Student: The target is a putative pre-16S rRNA nuclease from Bacillota.

Target sequence: MKAMGLDIGSVTIGVALSDALKMIANAYTVIRYQTEGDEVIQQIVDIIVENEVDEIVIGMPYHMNKDESEGCLRSKRFKEAIEKKIKVKISFMDERLSTVSAQKSLIDFDLSRKKRKKIVDKIAATIILQNYLDARK

Starting nanobody, numbered sequentially along the chain: QVQLVQSGGGLVQAGGSLRLSCAASVRLSSFLSIGWYRQAPGKQRELVADIISGDEEIYADSGKGRFTISRDNAKNTVYLQMNRLKPEDTAVYYCHALWLGGGFRSAWGQGTQVTVSS

This is the structural model for those sequences.
Amino acid sequence: MKAMGLDIGSVTIGVALSDALKMIANAYTVIRYQTEGDEVIQQIVDIIVENEVDEIVIGMPYHMNKDESEGCLRSKRFKEAIEKKIKVKISFMDERLSTVSAQKSLIDFDLSRKKRKKIVDKIAATIILQNYLDARK
Amino acid sequence: QVQLVQSGGGLVQAGGSLRLSCAASVRLSSFLSIGWYRQAPGKQRELVADIISGDEEIYADSGKGRFTISRDNAKNTVYLQMNRLKPEDTAVYYCHALWLGGGFRSAWGQGTQVTVSS
Repeated sequence: MKAMGLDIGSVTIGVALSDALKMIANAYTVIRYQTEGDEVIQQIVDIIVENEVDEIVIGMPYHMNKDESEGCLRSKRFKEAIEKKIKVKISFMDERLSTVSAQKSLIDFDLSRKKRKKIVDKIAATIILQNYLDARK
Repeated sequence: QVQLVQSGGGLVQAGGSLRLSCAASVRLSSFLSIGWYRQAPGKQRELVADIISGDEEIYADSGKGRFTISRDNAKNTVYLQMNRLKPEDTAVYYCHALWLGGGFRSAWGQGTQVTVSS
């Protein structure tokens, strides 16, 4: 049984999957969508079933002052919608610290701040999932 | 182990063109970024051009409009086309790749000299 990480944006959803031992997170796909609805939720459910996923972590993009953003409300809506269709454990993880830590790790590679942000944005779901897996060890 | 093998480069007169190549030992889709840096004598290494996550191209101002990064996924190769070369483009050019493998990892190509004479 695998774990899945979700980075739910307004028009895209980053998806990461773990190995069967839940040790290493890997990027899996990006779902593009225009409206929140059954179609995008069913795509997520199809990935859950096809890959035998039994737990999910969803990123919570809190503001730096820890107030909930529109992205946090969206993540909660997706959790509720997924739970209506399939029984799976869903957790949230604060993605502010995960992405800040990833950007700091990239400083050692002599990359501009703009490039570091672009890279982190592309792999956010993978970072969220990996930090979730690491924290429970 | 990721290896980057560079080819191309050499001596060219100002106004001329060169194409640099960088062949990777793995598929280009494995990289978070792959691109080109250069280092002139007595100067810090600087970005020239980069492809991020397979699609987004970034160019440094110094070569913008003259340099084009491209790729051939079938050959696992990235190219830098340099047109209208200037003496200030003289440098050692390095291919660089970044990927995620249990942490951030990177590799550099061996470097190739580009010399632009006036």

All structures and binding effects here are computed predictions, not experimental measurements.

What happens when the binder takes L32V, D50N, I58E and L98A together?

Tutor: They give a predicted loss, with no reliable pose. In the parent, Leu32 in CDR1 packs against target Ile119 and Ile123, and Leu98 in CDR3 against target Leu106 and Phe109. In CDR2, Asp50 forms a salt bridge with target Lys115, and Ile58 rests on target Lys118. Smaller hydrophobic side chains or the missing charge could be responsible, but the mutations cannot be separated.

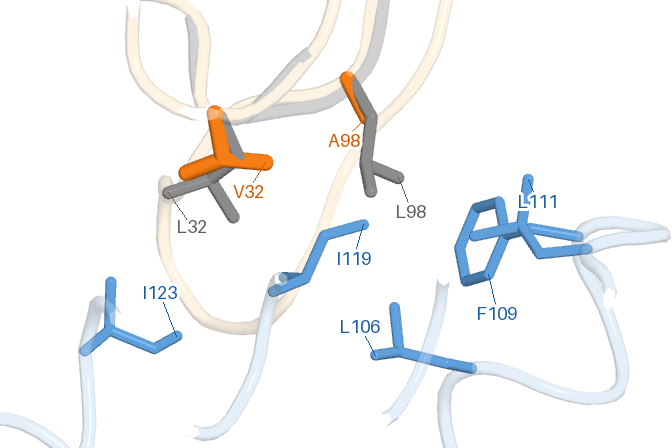
L98A and L32V, overlaid on the parent's pose near target Leu106, Phe109, Ile119 and Ile123, with old side chains gray, new ones orange and target residues blue. In every panel, a dashed line is a polar contact in that particular model; the text goes by what most predictions agree on, which may be fewer bonds.

Student: What about E56W with F104L?

Tutor: The pair is a predicted loss, and its placement is uncertain. Tryptophan cannot keep the salt bridge from Glu56 in CDR2 to target Lys118. Phe104 in CDR3 sits among the target's helical Ala102, Ser105, Leu106, Phe109 and Ile123, a mostly hydrophobic patch that leucine may fill less well.

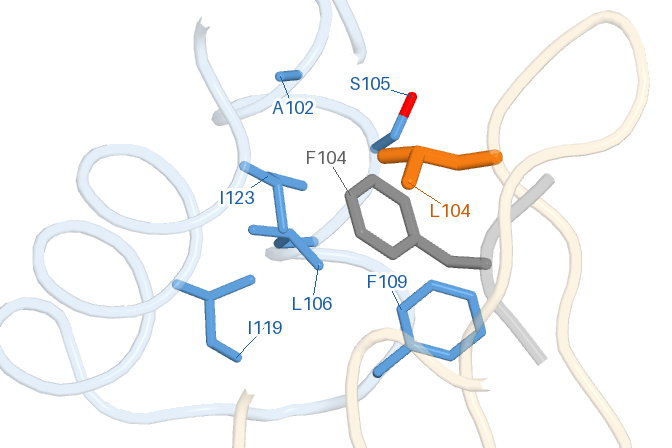
F104L beside target Ala102, Leu106, Phe109 and Ile123.

Student: How do S33Y, L100V, F104W and R105Q fare?

Tutor: Expect a loss, again without a dependable pose. The parent's Ser33, Leu100 and Arg105 only graze the target, whereas Phe104 is closely packed. Tryptophan might be too bulky there, though any of the four could contribute.

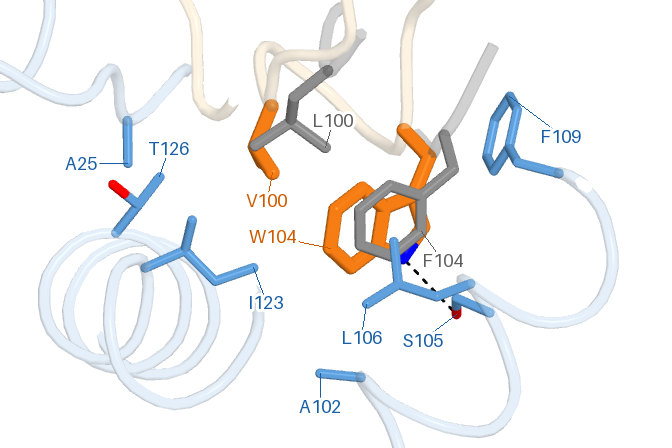
F104W and L100V near target Leu106, Phe109, Ile123 and Thr126.

Student: And I58E with S106Q?

Tutor: This mutant brings a predicted gain and becomes the parent. Where Ile58 packs on target Lys118, Glu58 only brushes it and Lys115. Gln106 in CDR3 rests on target Phe109, as serine does, while binder Ile52 loses its packing on Lys115. An acid may suit the nearby lysines, but the contacts offer no clear explanation.

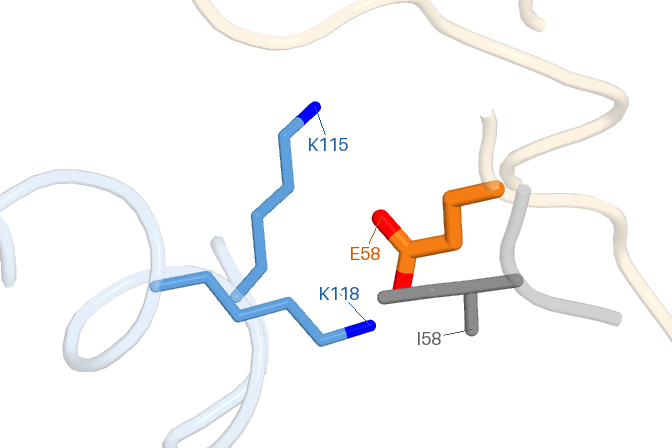
I58E beside target Lys115 and Lys118.

Student: What do L32R and S53A do?

Tutor: A large predicted loss follows, with no trustworthy pose. Arginine replaces a leucine that lies against target Ile119 and Ile123, bringing positive charge to a hydrophobic spot flanked by lysines. That seems the likelier problem, although Ser53 in CDR2, which packs on target Lys122, changes too.

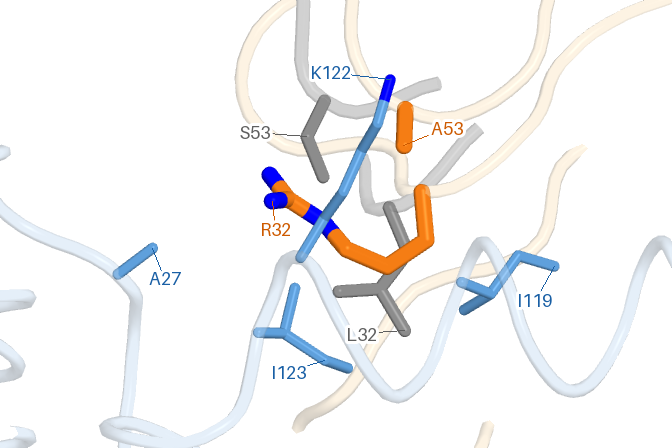
L32R and S53A near target Ile119, Lys122 and Ile123.

Student: What about L100F alone?

Tutor: It is a predicted gain, and it is carried forward. Leu100 in CDR3 reaches only target Thr126, while phenylalanine spreads across Ile123, Thr126, Ile127 and Gln130. Binder Phe104 also picks up target Ile119. The broad ring probably covers helix surface that leucine leaves exposed.

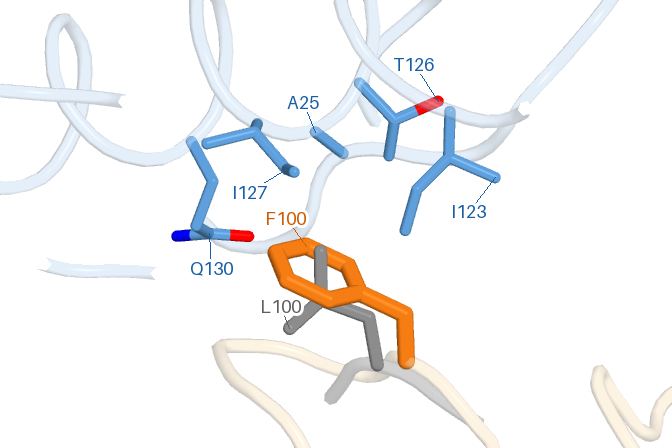
L100F against target Ile123, Thr126, Ile127 and Gln130.

Student: And shortening an acid with E56D?

Tutor: The prediction is essentially unchanged, so the parent stays. Glu56 packs on target Lys118 and forms a salt bridge with it, whereas Asp56 holds no steady contact in this mutant. Binder Leu32 gains packing on target Ile119. Either that compensates or the bridge contributes little.

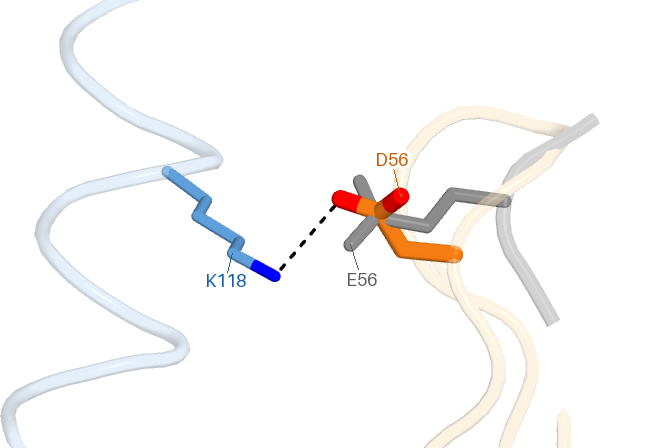
E56D beside target Lys118.

Student: How does L32F do?

Tutor: It produces a large predicted loss, and the binder cannot be placed with confidence. Leu32 packs on target Ile123 in the parent. Phenylalanine is also hydrophobic, so the trouble is probably shape: a rigid ring may not fit where the branched side chain does.

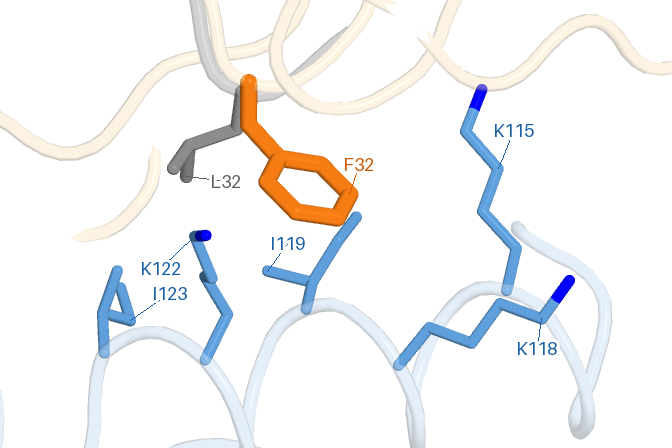
L32F, overlaid on the parent's pose near target Ile119, Lys122 and Ile123.

Student: What comes of S33G, F100Y, G101R and G102E?

Tutor: Together they amount to a predicted loss. Glycine removes the hydrogen bond that Ser33 in CDR1 now makes with target Lys115, and the binder's framework Tyr37 loses its bond to that lysine too, although Ile52 gains packing there. Tyr100 keeps target Ile123, Thr126 and Ile127 but drops Gln130. Arg101 and Glu102 merely skim target Ile24. The lost hydrogen bonds and reduced packing are both plausible causes.

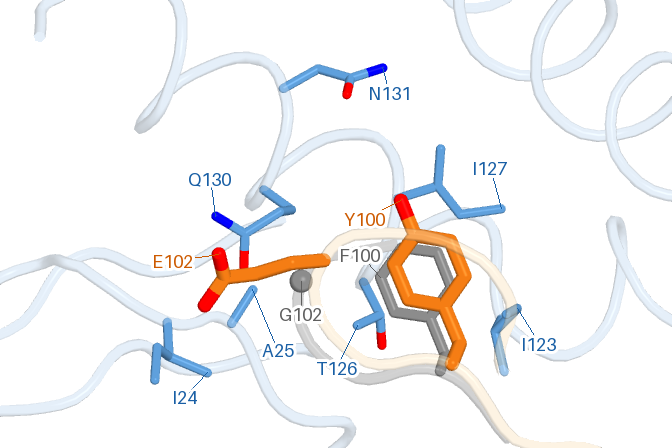
F100Y and G102E near target Ile24, Ile123, Thr126, Ile127 and Gln130.

Student: What about two histidines, R105H and Q106H?

Tutor: Predicted binding stays about level, and the parent is kept. His105 grazes target Phe109 and His106 packs on it, just like the residues they replace. Among smaller shifts, binder Tyr37 trades its hydrogen bond to target Lys115 for one to the backbone of Asp110. These two CDR3 positions seem fairly tolerant.

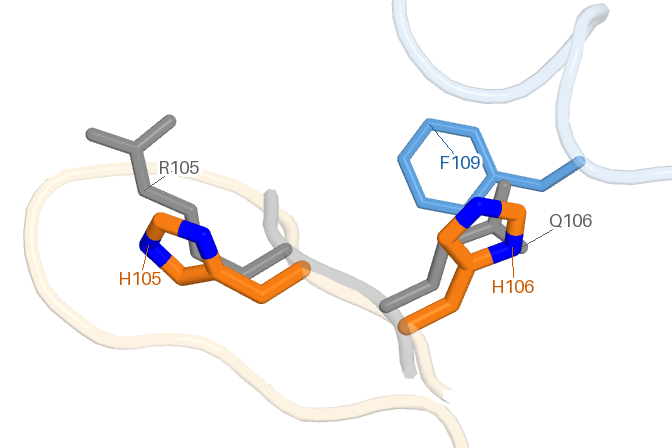
Q106H and R105H beside target Phe109.

Student: And S33A with F100L?

Tutor: Here the predicted loss is large. Alanine lacks the hydroxyl that bonds to target Lys115, and Leu100 only brushes target Thr126 instead of lying along the helix. Binder Leu98 and Phe104 also lose their packing on target Ile119. This fits the earlier benefit of Phe100, though the missing hydrogen bond may add to the cost.

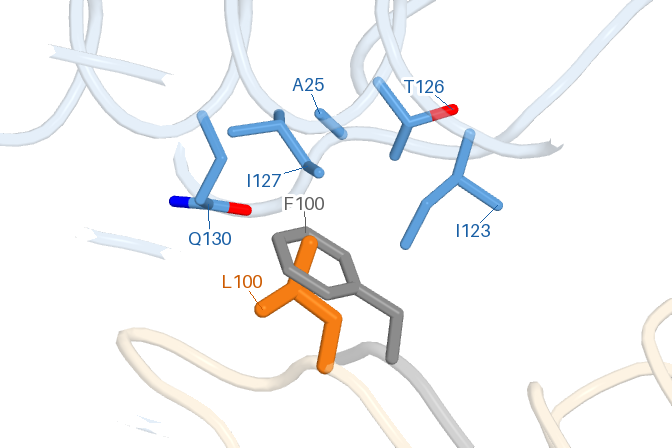
F100L near target Ile123, Thr126, Ile127 and Gln130.

Student: What does I52K do?

Tutor: The result is a predicted loss. Ile52 in CDR2 lightly touches target Lys115, while the new lysine grazes target Lys122. Binder Ser33 loses its hydrogen bond to Lys115, and Glu56 its packing on target Lys118. A positive charge among these lysines probably unsettles the neighboring contacts.

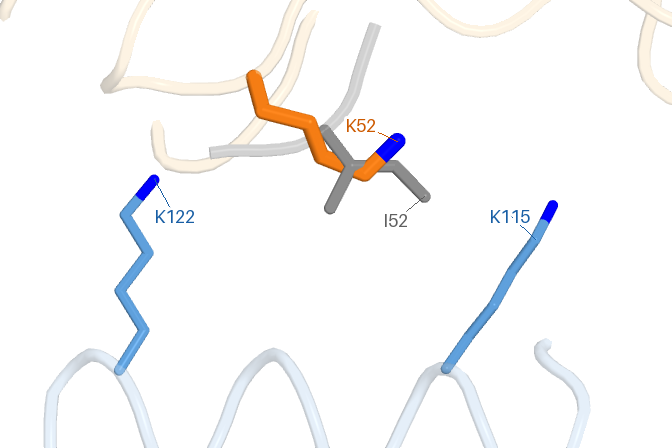
I52K near target Lys115 and Lys122.

Student: How about L32W, F104W, R105Y and Q106L?

Tutor: They lead to a large predicted loss and no credible pose. In the parent, Leu32 meets target Ile123, Phe104 nestles among target Ala102, Leu106, Phe109, Ile119 and Ile123, and Arg105 and Gln106 lie by Phe109. Crowding from the tryptophans would fit the earlier losses with bulkier residues at 32 and 104, but neither is isolated here.

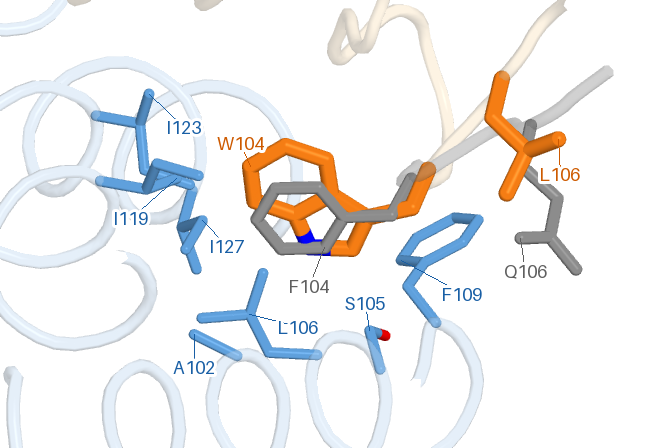
F104W and Q106L near target Leu106, Phe109, Ile119 and Ile123.

Student: What happens with F31L, S53G, E56D and R105H?

Tutor: A gain is predicted, making this the new parent. Binder residue 31 has no steady contact before or after, Gly53 touches target Lys122 less than serine does, and His105 still grazes target Phe109. This time Asp56 keeps both the packing and the salt bridge with target Lys118, and binder Leu32 adds target Ile119. Glycine might let CDR2 settle differently, but no single mutation can take the credit.

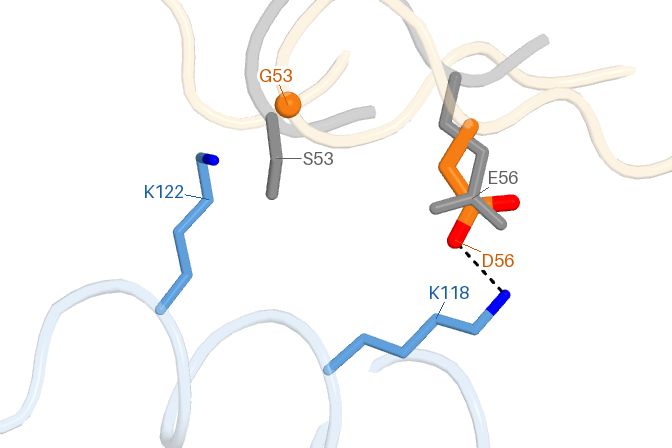
E56D and S53G beside target Lys118 and Lys122.

Student: And G101L by itself?

Tutor: That yields a predicted gain and joins the parent. Like the glycine, Leu101 in CDR3 makes only glancing contact with Ile24 in a target loop, so the contacts do not explain it. Leucine may restrict the flexibility of CDR3 next to Phe100.

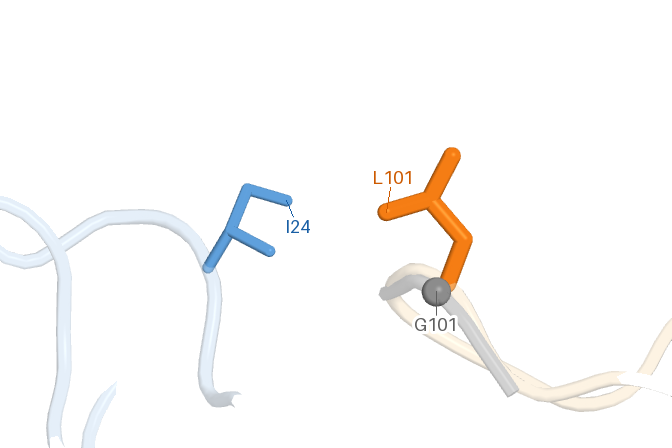
G101L beside target Ile24.

Student: What about F100D with F104N?

Tutor: The mutant shows a large predicted loss and has no reliable pose. Phe100 covers the target helix from Ile123 to Gln130, and Phe104 fills the adjoining patch around target Leu106, Phe109 and Ile119. Small polar side chains would likely cover little of this surface, and they are costly to bury away from water.

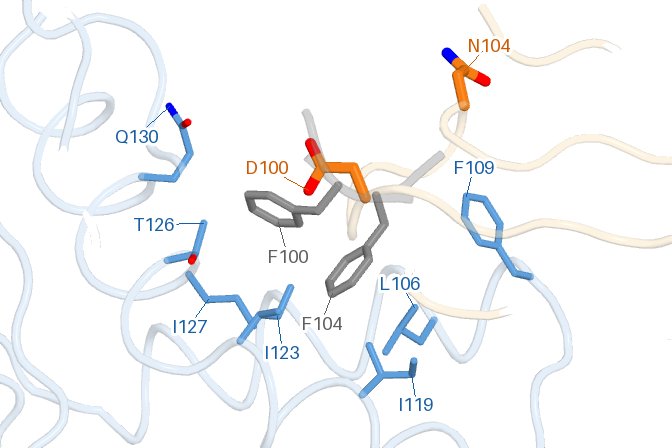
F104N and F100D, overlaid on the parent's pose near target Leu106, Phe109, Ile123 and Ile127.

Student: How do S33F, I52Q, F100L and F104Y turn out?

Tutor: They also give a large predicted loss, with the pose unresolved. Phenylalanine cannot replace Ser33's hydrogen bond to target Lys115, and glutamine alters a position that now packs on target Lys115 and Lys118. Leucine removes the ring at binder position 100, while Tyr104 brings a hydroxyl to a largely hydrophobic site. Any of these could matter.

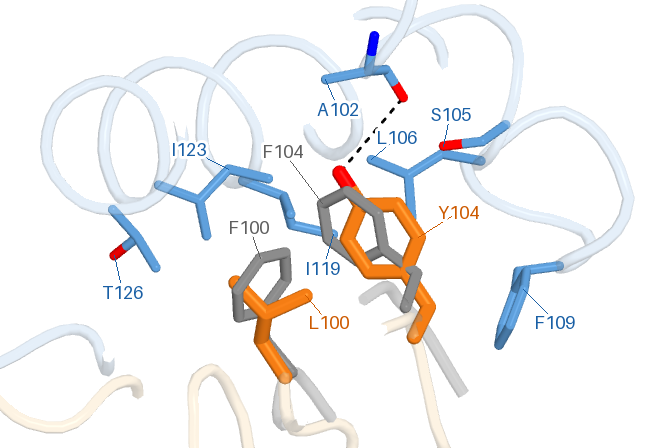
F104Y and F100L near target Leu106, Phe109, Ile123 and Thr126.

Student: And G53L, D56E, L101D and Q106E?

Tutor: The predicted loss is large, even though most contacts survive. Leu53 packs on target Lys122 where glycine only grazes it, Glu56 keeps the salt bridge to target Lys118, Asp101 skims target Ile24, and Glu106 stays on target Phe109. Binder Phe104, however, loses target Ser105 and Ile127. New acids beside hydrophobic residues, or added bulk at 53, may disturb the fit.

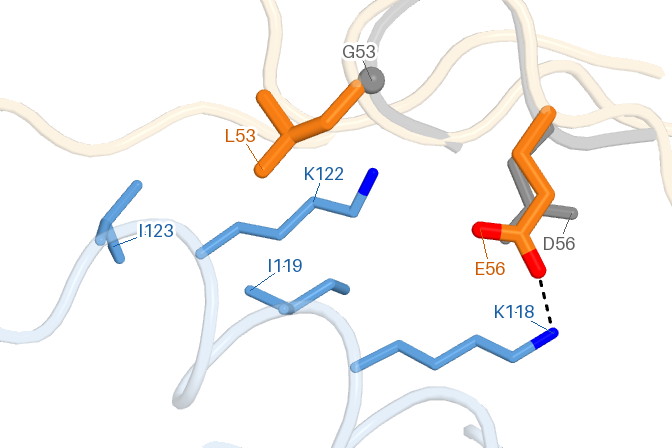
D56E and G53L near target Lys118 and Lys122.

Student: Which design comes out best overall?

Tutor: The parent that took on G101L. It carries F31L, S53G, E56D, I58E, L100F, G101L, R105H and S106Q, giving a large predicted gain over the start and a confidently modelled interface.

Final sequence: QVQLVQSGGGLVQAGGSLRLSCAASVRLSSLLSIGWYRQAPGKQRELVADIIGGDDEEYADSGKGRFTISRDNAKNTVYLQMNRLKPEDTAVYYCHALWFLGGFHQAWGQGTQVTVSS

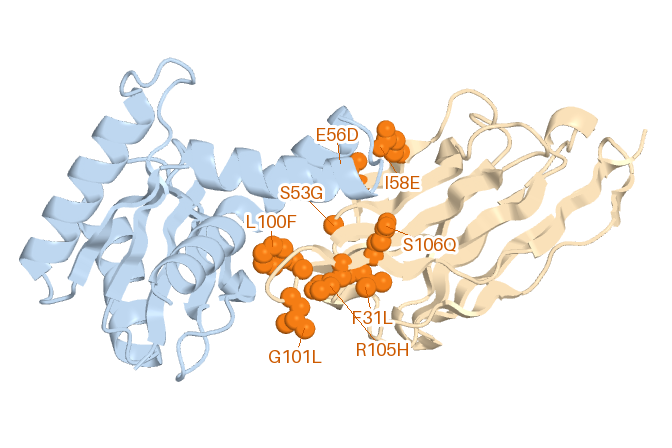
The final complex, with the target pale blue, the binder pale orange and side chains that differ from the start as orange spheres.

Student: So what does this target want from a binder?

Tutor: The predictions favor hydrophobic side chains of the right shape against its helices. Binder Phe104 fills the patch around target Leu106, Phe109, Ile119 and Ile123, with Leu98 alongside, and Phe100 extends the coverage to target Thr126, Ile127 and Gln130. Binder Leu32 suits target Ile119 and Ile123. Every mutant altering 32 or 104 is a predicted loss, although 104 never changes alone. Leucine is also preferred over glycine at 101.

Around the target's lysines, the favored design uses acids and a small hydrogen-bonding side chain. Binder Asp50 and Ser33 engage target Lys115, Asp56 pairs with Lys118, Glu58 rests on Lys114, and Ile52 packs against Lys115 and Lys118. Binder positions 105 and 106 allow some variety.

The predictions argue against a positive charge at 52, a ring or probably arginine at 32, giving up the Ser33 hydroxyl, and smaller or more polar replacements for Phe100 and Phe104.